Biochemist: What surface does this antibody Fv cover on its target, the bacterial phosphocarrier protein HPr?

Structural biologist: It covers parts of two helices and their adjoining loops, a largely acidic patch that also holds an arginine, a phenylalanine and a histidine. Structures and binding changes alike come from a model's assessment of each predicted interface, not from measurements.

Biochemist: The target sequence is: MKLEKSITIINKLGLHARAASKLVGTASRFESKIILNRSGQEADAKSIMSVLMLAASQGTELQITIKGADAEEAWDHVATLINNRFDEDE

The starting Fv is: VH: QVQLVQSGAEVKKPGASVKVSCKASGYTFTDHYMNWVRQAPGQGLEWMGDIDPENGDTQYDKKFQGRVTMTRDTSISTAYMELSRLRSDDTAVYYCARNAVPGNPYGGFDVWGQGTTVTVSS VL: DIQMTQSPSFLSASVGDRVTITCRASQGIRYFLAWYQQKPEKAPKRLIYAARALPSGVPSRFSGSGSGTEFTLTISSLQPEDFATYYCQQYLSLPTTFGQGTKLEIK

Modelled complex:
């Protein structure tokens, strides 16, 4: 199964170290490949350095490609984390 | 082909120790946590613990803490499980099984060894 | 620790039947559940992961469903080779735990 989704970073600090670590931790629970894309720059969602190098700030739109049998469960978890502002207050 | 091959059957006396090996092939050994699961005759599956083969870090179920040691030798892609102070209720088939997701201690087990029968009797 | 309770413990069915096996978690585990098939004197084989994801090479007659605390494994049309014991596993947290097993016999 392959999913292609779009999502916006909404937490105030964006994909800084703690948020990126939570994203990597969530993505790493799934067997699917999860690739983030910011304006042509790709990042493996399971690599902390790759995610941090995106430098995605508040308001950044990411394209997310998820490929694997658990792609829907992976998307649900990743989208929930992002839409809950990585459990940050703002 | 991803494969886990375990050492042969063992017969032990109560009080002895047993060390079971699990040789991995077909993948990068240090990328996947290795688990040990046992199954007593006619019983279900019981997780014993895991090891991160990259750094050797281990986690043991409380039932086995103090009696189990899990190690690995990365030069030959082999994991080991040693159980000490054996008693008759340790009679079981012992399996190694790898986590499906690289670098993750939380997972289902996509590849299993063939099992090693350990019999503990007087 | 999260306890996994399977039902039934034993099931007898005929070739072609639809079979459902239930697994209940003592607390919510989201989708972090796997199903295994074990034939006599063989290692378990993973049938389902992430509650409903089907690995390559597993027959499509096997399906999984559920989330949270209640999960099912369904075999849509039982085949003779499906005679085995089935286990669920939660992998939300350590220690990872298995259900007690469901032995499926062919009538």
């Amino acid at each position: 199964m392959k999913l292609e989704k779009s999502i916006t970073i909404i937490n105030k600090l964006g994909l800084h170290a703690r948020a990126a670590s939570k994203l990597v931790g969530t993505a790493s629970r799934f067997e699917s490949k999860i690739i983030l894309n910011r304006s042509g720059q790709e990042a493996d969602a399971k690599s902390i350095m790759s995610v941090l190098m995106l430098a995605a700030s508040q308001g950044t739109e990411l394209q997310i490609t998820i490929k694997g049998a658990d792609a829907e469960e992976a998307w649900d978890h990743v989208a929930t984390l992002i839409n809950n502002r990585f459990d940050e207050d703002e | 082909q991803v494969q886990l091959v375990q050492s042969g059957a063992e017969v032990k006396k109560p009080g002895a120790s047993v060390k079971v090996s699990c040789k991995a092939s077909g993948y990068t050994f240090t990328d996947h946590y290795m688990n040990w699961v046992r199954q007593a005759p006619g019983q279900g599956l019981e997780w014993m613990g895991d090891i991160d083969p990259e750094n050797g870090d281990t986690q043991y179920d409380k039932k086995f803490q103090g009696r189990v040691t899990m190690t690995r030798d990365t030069s030959i892609s082999t994991a080991y499980m040693e159980l000490s102070r054996l008693r008759s209720d340790d009679t079981a088939v012992y399996y190694c099984a790898r986590n499906a997701v690289p670098g993750n201690p939380y997972g289902g087990f996509d590849v299993w060894g063939q099992g090693t029968t350990v019999t503990v009797s007087s | 620790d999260i306890q996994m309770t399977q039902s039934p413990s034993f099931l007898s069915a005929s070739v072609g039947d639809r079979v459902t096996i239930t697994c209940r978690a003592s607390q919510g585990i989201r989708y972090f559940l796997a199903w295994y098939q074990q034939k006599p004197e063989k290692a378990p084989k993973r049938l389902i992961y992430a509650a409903r994801a089907l690995p390559s090479g597993v027959p499509s007659r096997f399906s999984g469903s559920g989330s949270g605390t209640e999960f099912t494994l369904t075999i849509s049309s039982l085949q003779p080779e499906d005679f085995a014991t089935y286990y669920c596993q939660q992998y939300l947290s350590l220690p990872t735990t298995f259900g007690q097993g469901t032995k499926l016999e062919i009538k």

How do they fit together?

Structural biologist: I'll mark heavy and light chain residues H: and L:, numbered sequentially along each chain, and leave target residues unprefixed. CDR-H3 meets Ser28, Arg29 and Glu31, and CDR-L3 also reaches Arg29. CDR-L1 lies over Arg29, Phe30, Glu73 and His77. CDR-L2 and the nearby framework cover Glu31, Ala69, Asp70, Glu72 and Glu73.

Biochemist: What happens with L:A53S?

Structural biologist: L:Ala53, in CDR-L2, rests against Ala69 and Asp70. The mutant is expected to be a much weaker binder than the starting design, our baseline. It has no reliable predicted placement, so its contacts are unknown. Serine adds only a hydroxyl, which suggests that this spot prefers a nonpolar group.

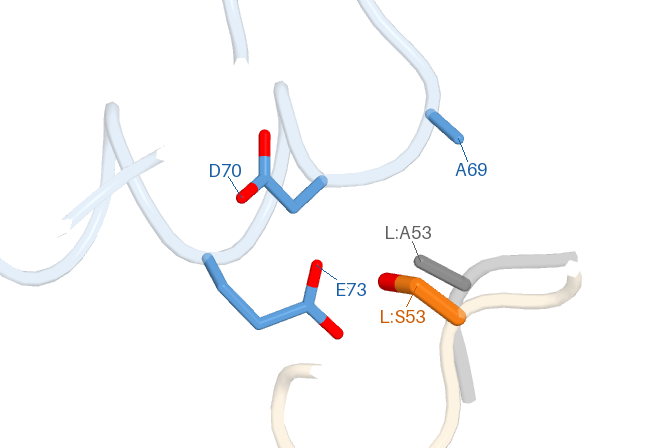
L:A53S, with the old side chain in gray, the new one in orange, and target residues Ala69, Asp70 and Glu73 in blue. Dashes in these pictures mark polar contacts in a single prediction; the text counts only contacts that most of the models share.

Biochemist: And L:Y91D?

Structural biologist: L:Tyr91, in CDR-L3, hydrogen-bonds to Arg29 through its backbone. With aspartate there, the Fv is expected to be a far weaker binder, and the model cannot dock it with confidence. A backbone bond doesn't require tyrosine, so the ring may instead support the loop's shape.

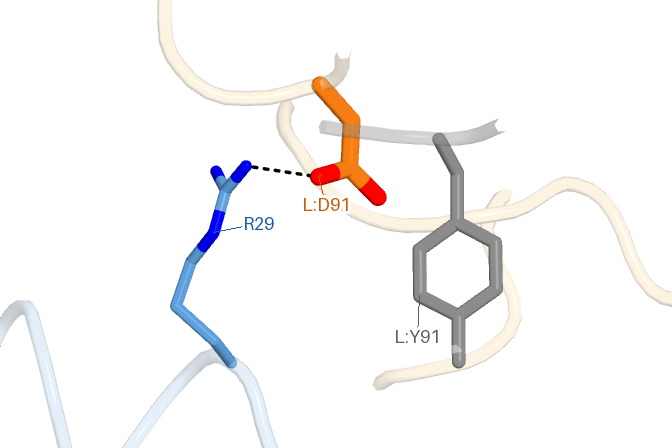
L:Y91D beside target Arg29.

Biochemist: What about L:L54F?

Structural biologist: L:Leu54, in CDR-L2, only grazes Ala69. This mutant is expected to be a weaker binder than the baseline. Phenylalanine makes the same marginal contact, so the interface doesn't explain the loss.

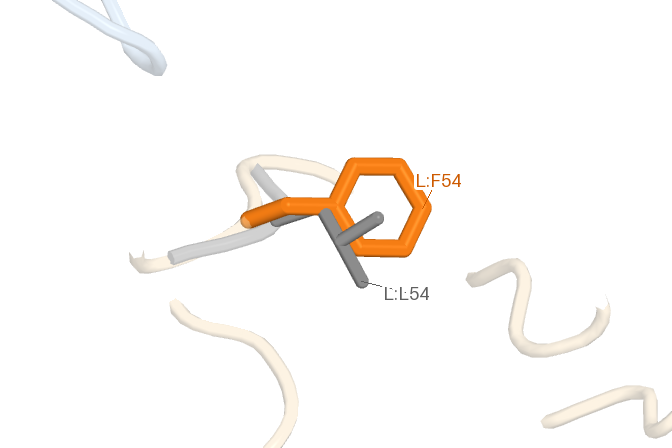
L:L54F, with no target residue near enough to be drawn.

Biochemist: How does H:N104G fare?

Structural biologist: H:Asn104, in CDR-H3, hydrogen-bonds to the backbone of Ser28. The glycine version is expected to be a much weaker binder. No trustworthy complex emerges, but removing the side chain presumably sacrifices that bond and may loosen the loop.

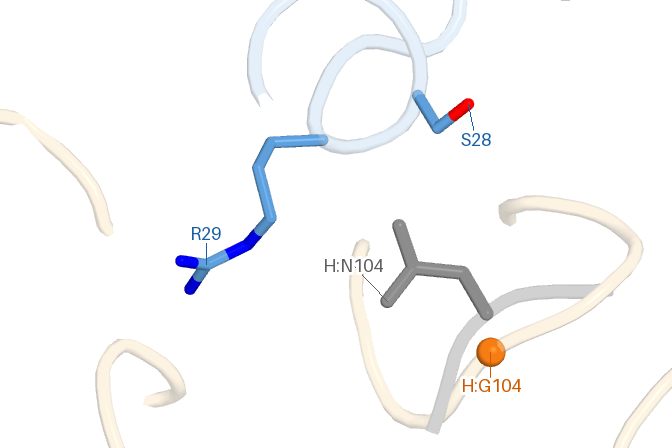
H:N104G laid onto the earlier design's pose, near target Ser28 and Arg29.

Biochemist: What does L:L92D do?

Structural biologist: L:Leu92, in CDR-L3, uses its backbone to hydrogen-bond to Arg29. The mutant is expected to be a stronger binder and becomes the baseline. Aspartate keeps that bond, and L:Arg30 now sits close to the similarly charged Arg29. No salt bridge to the aspartate appears, but a negative charge plausibly suits this positive neighborhood.

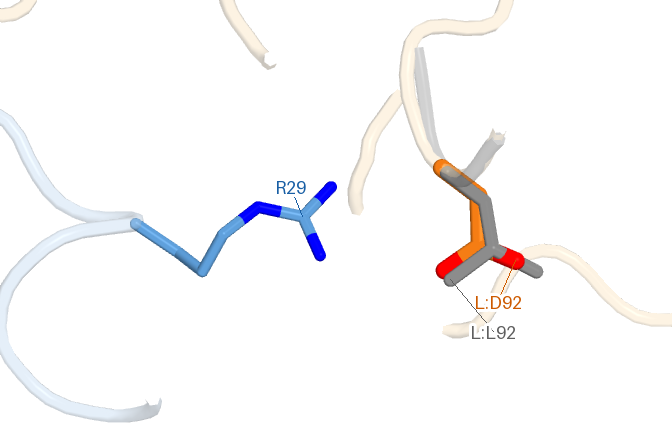
L:L92D beside target Arg29.

Biochemist: And H:Y106L?

Structural biologist: H:Tyr106, in CDR-H3, leans on Arg29. The result is expected to be about as strong a binder as the baseline, so the edit isn't kept. Leucine leans on Arg29 too, suggesting that this contact needs neither the ring nor its hydroxyl.

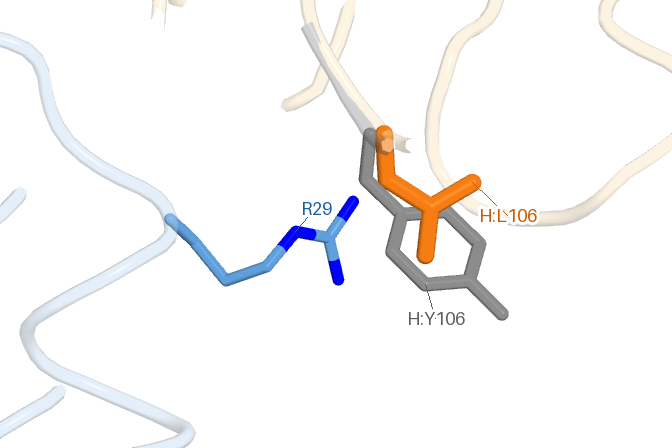
H:Y106L with target Arg29.

Biochemist: What about H:N104S, L:Y31Q, L:A50R and L:D92W together?

Structural biologist: H:Asn104 bonds to Ser28, and L:Asp92 to Arg29. L:Tyr31, in CDR-L1, lies against Glu73 and His77, while L:Ala50, in CDR-L2, skims Asp70 and Glu73. The combination is expected to be a far weaker binder, and its position on HPr is uncertain. Arginine might be too large for the alanine's space despite the acids nearby, and tryptophan removes a seemingly useful charge, but no single edit can be blamed.

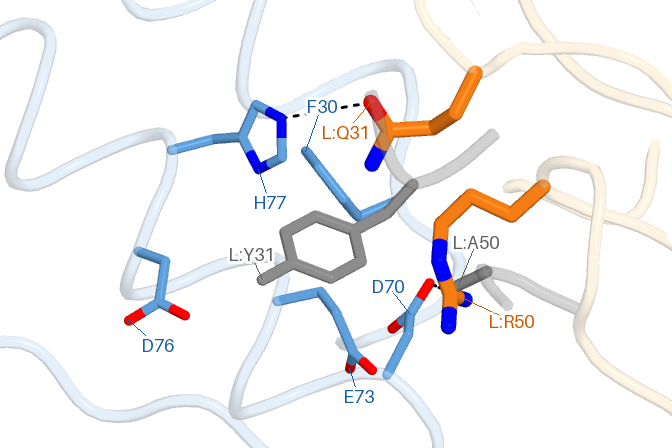
L:A50R and L:Y31Q among target Phe30, Asp70, Glu73, Asp76 and His77.

Biochemist: And H:N104S, H:Y106L, H:G108T and L:A53S?

Structural biologist: In the baseline, H:Asn104 holds Ser28, H:Tyr106 meets Arg29, and L:Ala53 meets Ala69 and Asp70. H:Gly108, in CDR-H3, has no consistent target contact. This mutant is expected to be a much weaker binder.

Yet H:Ser104 hydrogen-bonds to the Ser28 backbone, L:Ser53 to the Ala69 backbone, and H:Thr108 to Glu31. H:Val101 takes over from H:Ala100 against Glu31, while H:Leu106 hardly reaches Arg29 and L:Ser53 lacks the packing against Asp70. Hydrogen bonds must repay the cost of displacing water, and perhaps these don't. L:A53S, harmful alone, is a likely contributor.

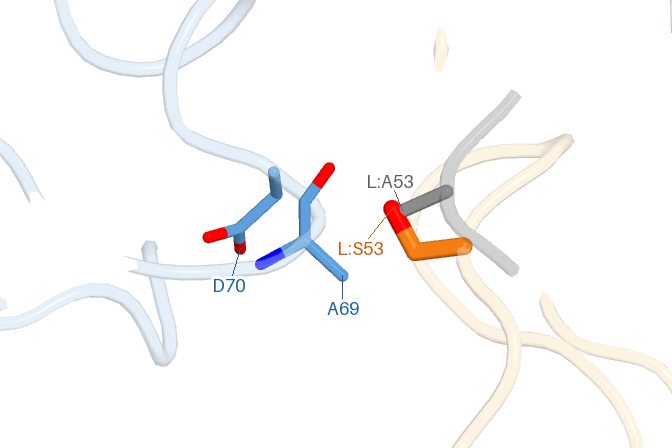
L:A53S beside target Ala69 and Asp70.

Biochemist: What comes of L:Y31I?

Structural biologist: L:Tyr31 lies against Glu73 and His77. With isoleucine, the Fv is expected to be a stronger binder, so this edit joins L:L92D in the baseline. L:Ile31 keeps both contacts and also reaches Phe30, although L:Phe32 comes away from His77. A compact, branched hydrophobic group may fit this surface better than the long ring.

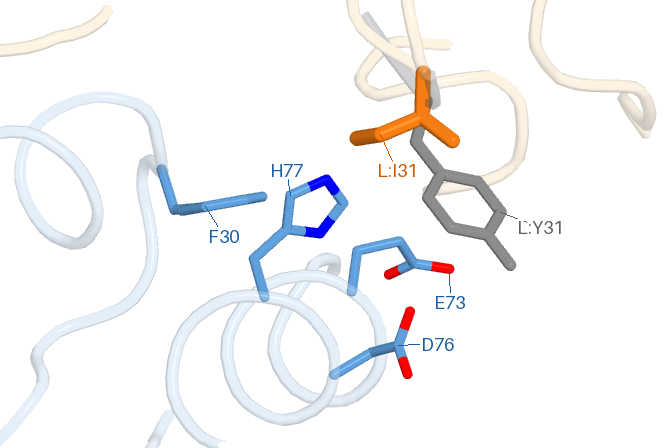
L:Y31I among target Phe30, Glu73, Asp76 and His77.

Biochemist: How about H:N104F, L:F32L, L:Y49T and L:A50G?

Structural biologist: H:Asn104 bonds to Ser28, and L:Phe32, in CDR-L1, presses against Arg29 and Phe30. The framework residue L:Tyr49 spans Glu31, Ala69 and Asp70, and L:Ala50 brushes Asp70 and Glu73. The mutant is expected to be a far weaker binder, with no dependable bound arrangement. Shrinking two aromatic side chains while removing the asparagine's amide probably costs both packing and hydrogen bonding, though the effects can't be separated.

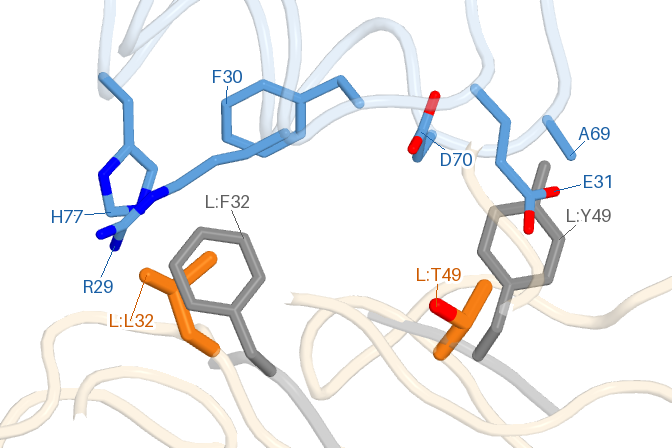
L:F32L and L:Y49T with target Arg29, Phe30, Glu31, Ala69, Asp70 and His77.

Biochemist: What do H:V101G, H:N104S, L:R52K and L:A53F give?

Structural biologist: H:Val101, in CDR-H3, lightly touches Ser28 through Glu31, and H:Asn104 bonds to Ser28. In CDR-L2, L:Arg52 forms salt bridges with Glu72 and Glu73, and L:Ala53 rests on Ala69 and Asp70. This set is expected to be a much weaker binder.

H:Gly101 loses steady contact, H:Ser104 only grazes Ser28, and L:Lys52 bridges to Glu73 alone. L:Phe53 extends its position's contacts to Glu73, while L:Tyr49 leaves Ala69. The lost polar links may contribute, since arginine's broad charged group can span neighboring carboxylates more readily than lysine's tip.

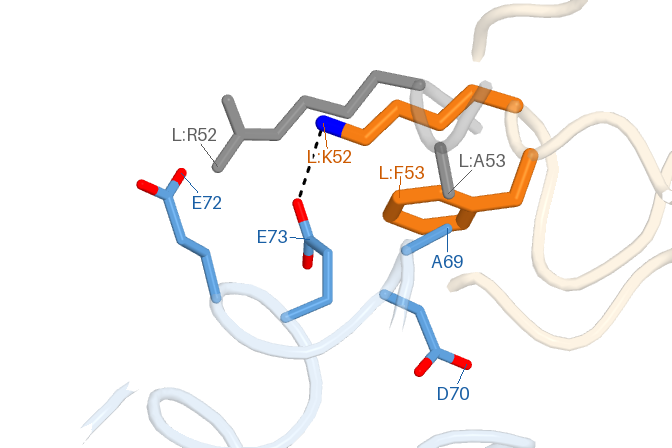
L:A53F and L:R52K with target Ala69, Asp70, Glu72 and Glu73.

Biochemist: And H:Y106Q, L:I31L, L:A50T and L:Y91R?

Structural biologist: H:Tyr106 and the L:Tyr91 backbone engage Arg29. L:Ile31 covers Phe30, Glu73 and His77, and L:Ala50 skims Asp70 and Glu73. Against the baseline, the mutant is expected to be a far weaker binder.

H:Gln106 and L:Arg91 preserve their Arg29 contacts, and H:Val101 settles against Glu31. L:Thr50 fits against Phe30, Asp70 and Glu73, hydrogen-bonding to Asp70. However, L:Leu31 misses Phe30, and L:Asp92 loses its bond to Arg29. Extra positive charge near Arg29 is one possible cause among several.

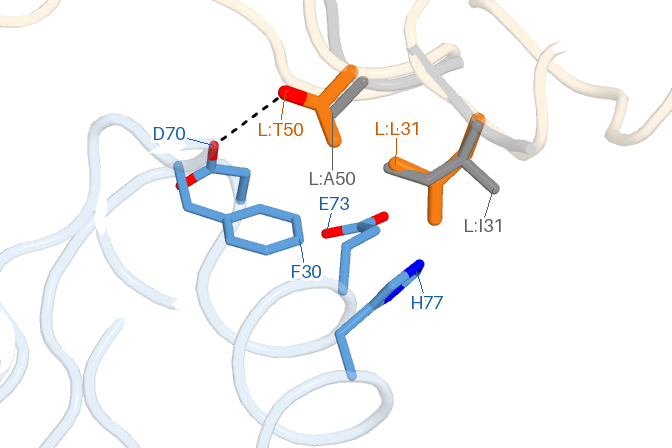
L:I31L and L:A50T with target Phe30, Asp70, Glu73 and His77.

Biochemist: What about H:P102I, H:Y106L, L:I31Y and L:A53S?

Structural biologist: H:Pro102, in CDR-H3, makes no lasting target contact. H:Tyr106 meets Arg29, L:Ile31 meets Phe30, Glu73 and His77, and L:Ala53 meets Ala69 and Asp70. This one is expected to be a much weaker binder, and its placement is too uncertain to read contacts from. It reverses a helpful edit and repeats the harmful L:A53S, so the loss needn't involve the proline.

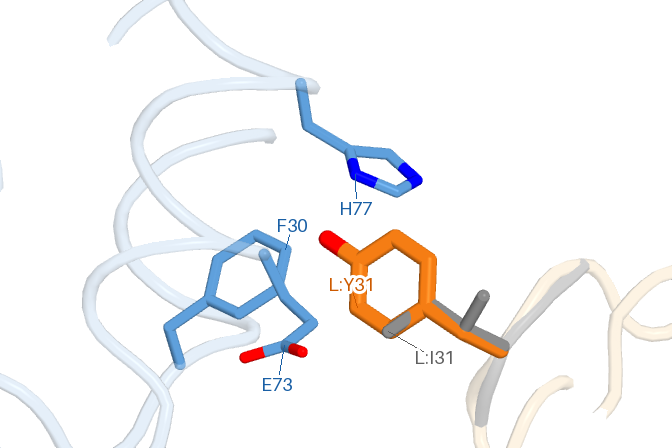
L:I31Y laid onto the earlier design's pose, with target Phe30, Glu73 and His77.

Biochemist: How do H:G103N, H:Y106L, L:A53V and L:D92E fare?

Structural biologist: H:Gly103, in CDR-H3, has no regular target partner. H:Tyr106 and the L:Asp92 backbone engage Arg29, and L:Ala53 rests on Ala69 and Asp70. The mutant is expected to be a stronger binder, and all four edits enter the baseline.

L:Glu92 keeps the backbone bond and adds a salt bridge to Arg29, plausibly because it reaches farther than aspartate. L:Val53 stays nonpolar and contacts Glu73 as well as Ala69 and Asp70, though L:Tyr49 leaves Ala69. H:Leu106 lies against Arg29, and H:Asn103 finds no steady partner. The salt bridge and fuller packing are attractive explanations, but neither is tested alone.

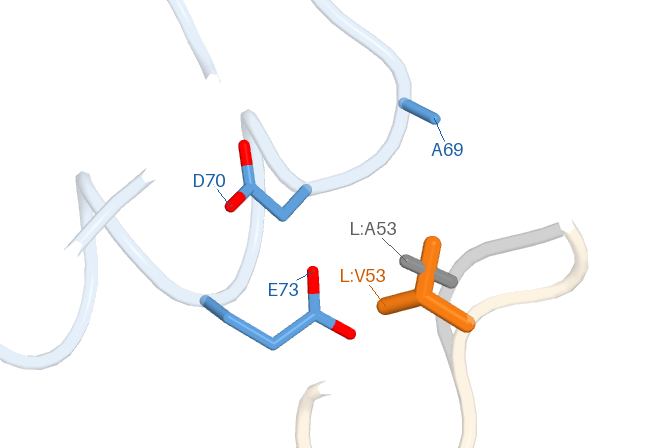
L:A53V with target Ala69, Asp70 and Glu73.

Biochemist: And H:N104E, H:G108T, L:I31Y and L:V53A?

Structural biologist: H:Asn104 bonds to Ser28, and H:Gly108 has no consistent contact. L:Ile31 now touches Glu73 and His77, and L:Val53 touches Ala69, Asp70 and Glu73. The combination is expected to be a far weaker binder.

H:Glu104 trades the Ser28 bond for a salt bridge to Arg29, while L:Glu92 loses its own, so the acids may compete. H:Thr108 merely brushes Glu31, H:Ala100 leaves it, and L:Ala53 falls short of Glu73. L:Tyr31 retains Glu73 and His77. L:Arg30 and L:Phe32 gain packing against His77, and the H:Leu106 backbone bonds to Arg29, apparently without making up the difference.

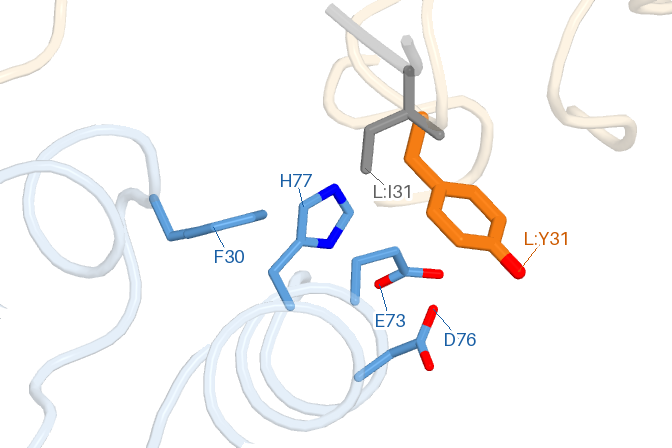
L:I31Y among target Phe30, Glu73, Asp76 and His77.

Biochemist: What does H:A100R do?

Structural biologist: H:Ala100, in CDR-H3, sits against Glu31. The arginine mutant is expected to be a weaker binder. It still touches Glu31 but forms no salt bridge. Glu31 already pairs with the framework residue L:Arg46, so another arginine may add bulk and charge without gaining a partner.

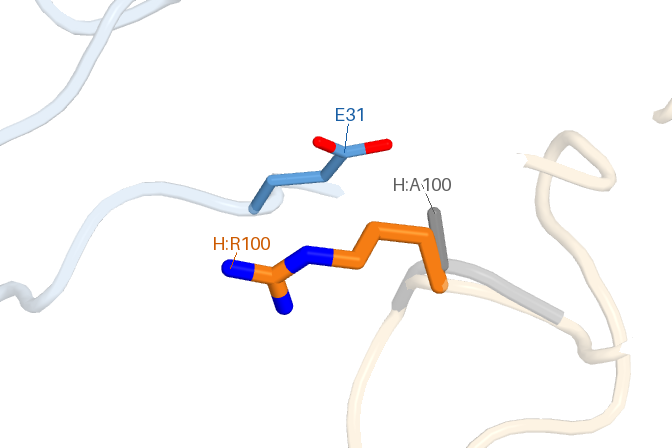
H:A100R beside target Glu31.

Biochemist: Which design comes out best overall?

Structural biologist: The one carrying H:G103N, H:Y106L, L:Y31I, L:A53V and L:L92E relative to the start. It is expected to be a much stronger binder than the starting Fv, and its interface is confidently predicted.

Its sequence is: VH: QVQLVQSGAEVKKPGASVKVSCKASGYTFTDHYMNWVRQAPGQGLEWMGDIDPENGDTQYDKKFQGRVTMTRDTSISTAYMELSRLRSDDTAVYYCARNAVPNNPLGGFDVWGQGTTVTVSS VL: DIQMTQSPSFLSASVGDRVTITCRASQGIRIFLAWYQQKPEKAPKRLIYAARVLPSGVPSRFSGSGSGTEFTLTISSLQPEDFATYYCQQYESLPTTFGQGTKLEIK

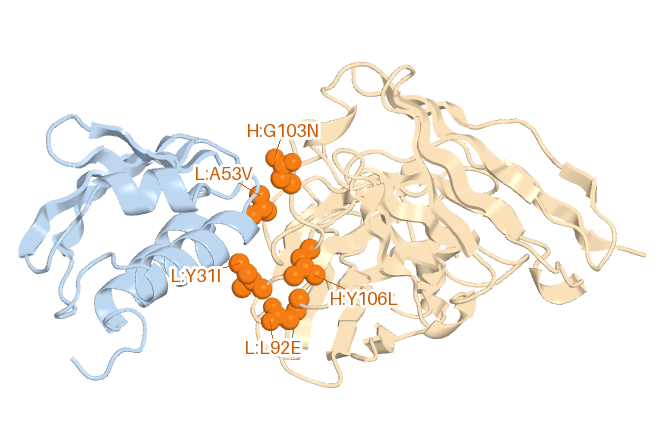
The whole final complex, with HPr in pale blue, the Fv in pale orange, and side chains that differ from the start as orange spheres.

Biochemist: So what does this target want from a binder?

Structural biologist: Around Arg29, the predictions favor an acid at L:92, with glutamate able to form a salt bridge, alongside L:Tyr91 and packing from L:Phe32 and either leucine or tyrosine at H:106. They favor compact nonpolar side chains at L:31 and L:53: isoleucine against Glu73 and His77, and valine or alanine against Ala69 and Asp70. They also favor H:Asn104 at the Ser28 backbone, since every mutant replacing it fares much worse, though only glycine is tested alone. The best design keeps L:Arg46, L:Tyr49 and L:Arg52 against the acidic surface, but their individual contributions aren't isolated.

The predictions argue against serine at L:53, aspartate at L:91, phenylalanine at L:54 and arginine in place of the small H:Ala100. Even on this charged surface, adding an opposite charge or a hydrogen bond is not enough on its own. The favored designs refine the fit while keeping their hold on Ser28, Arg29 and Glu31.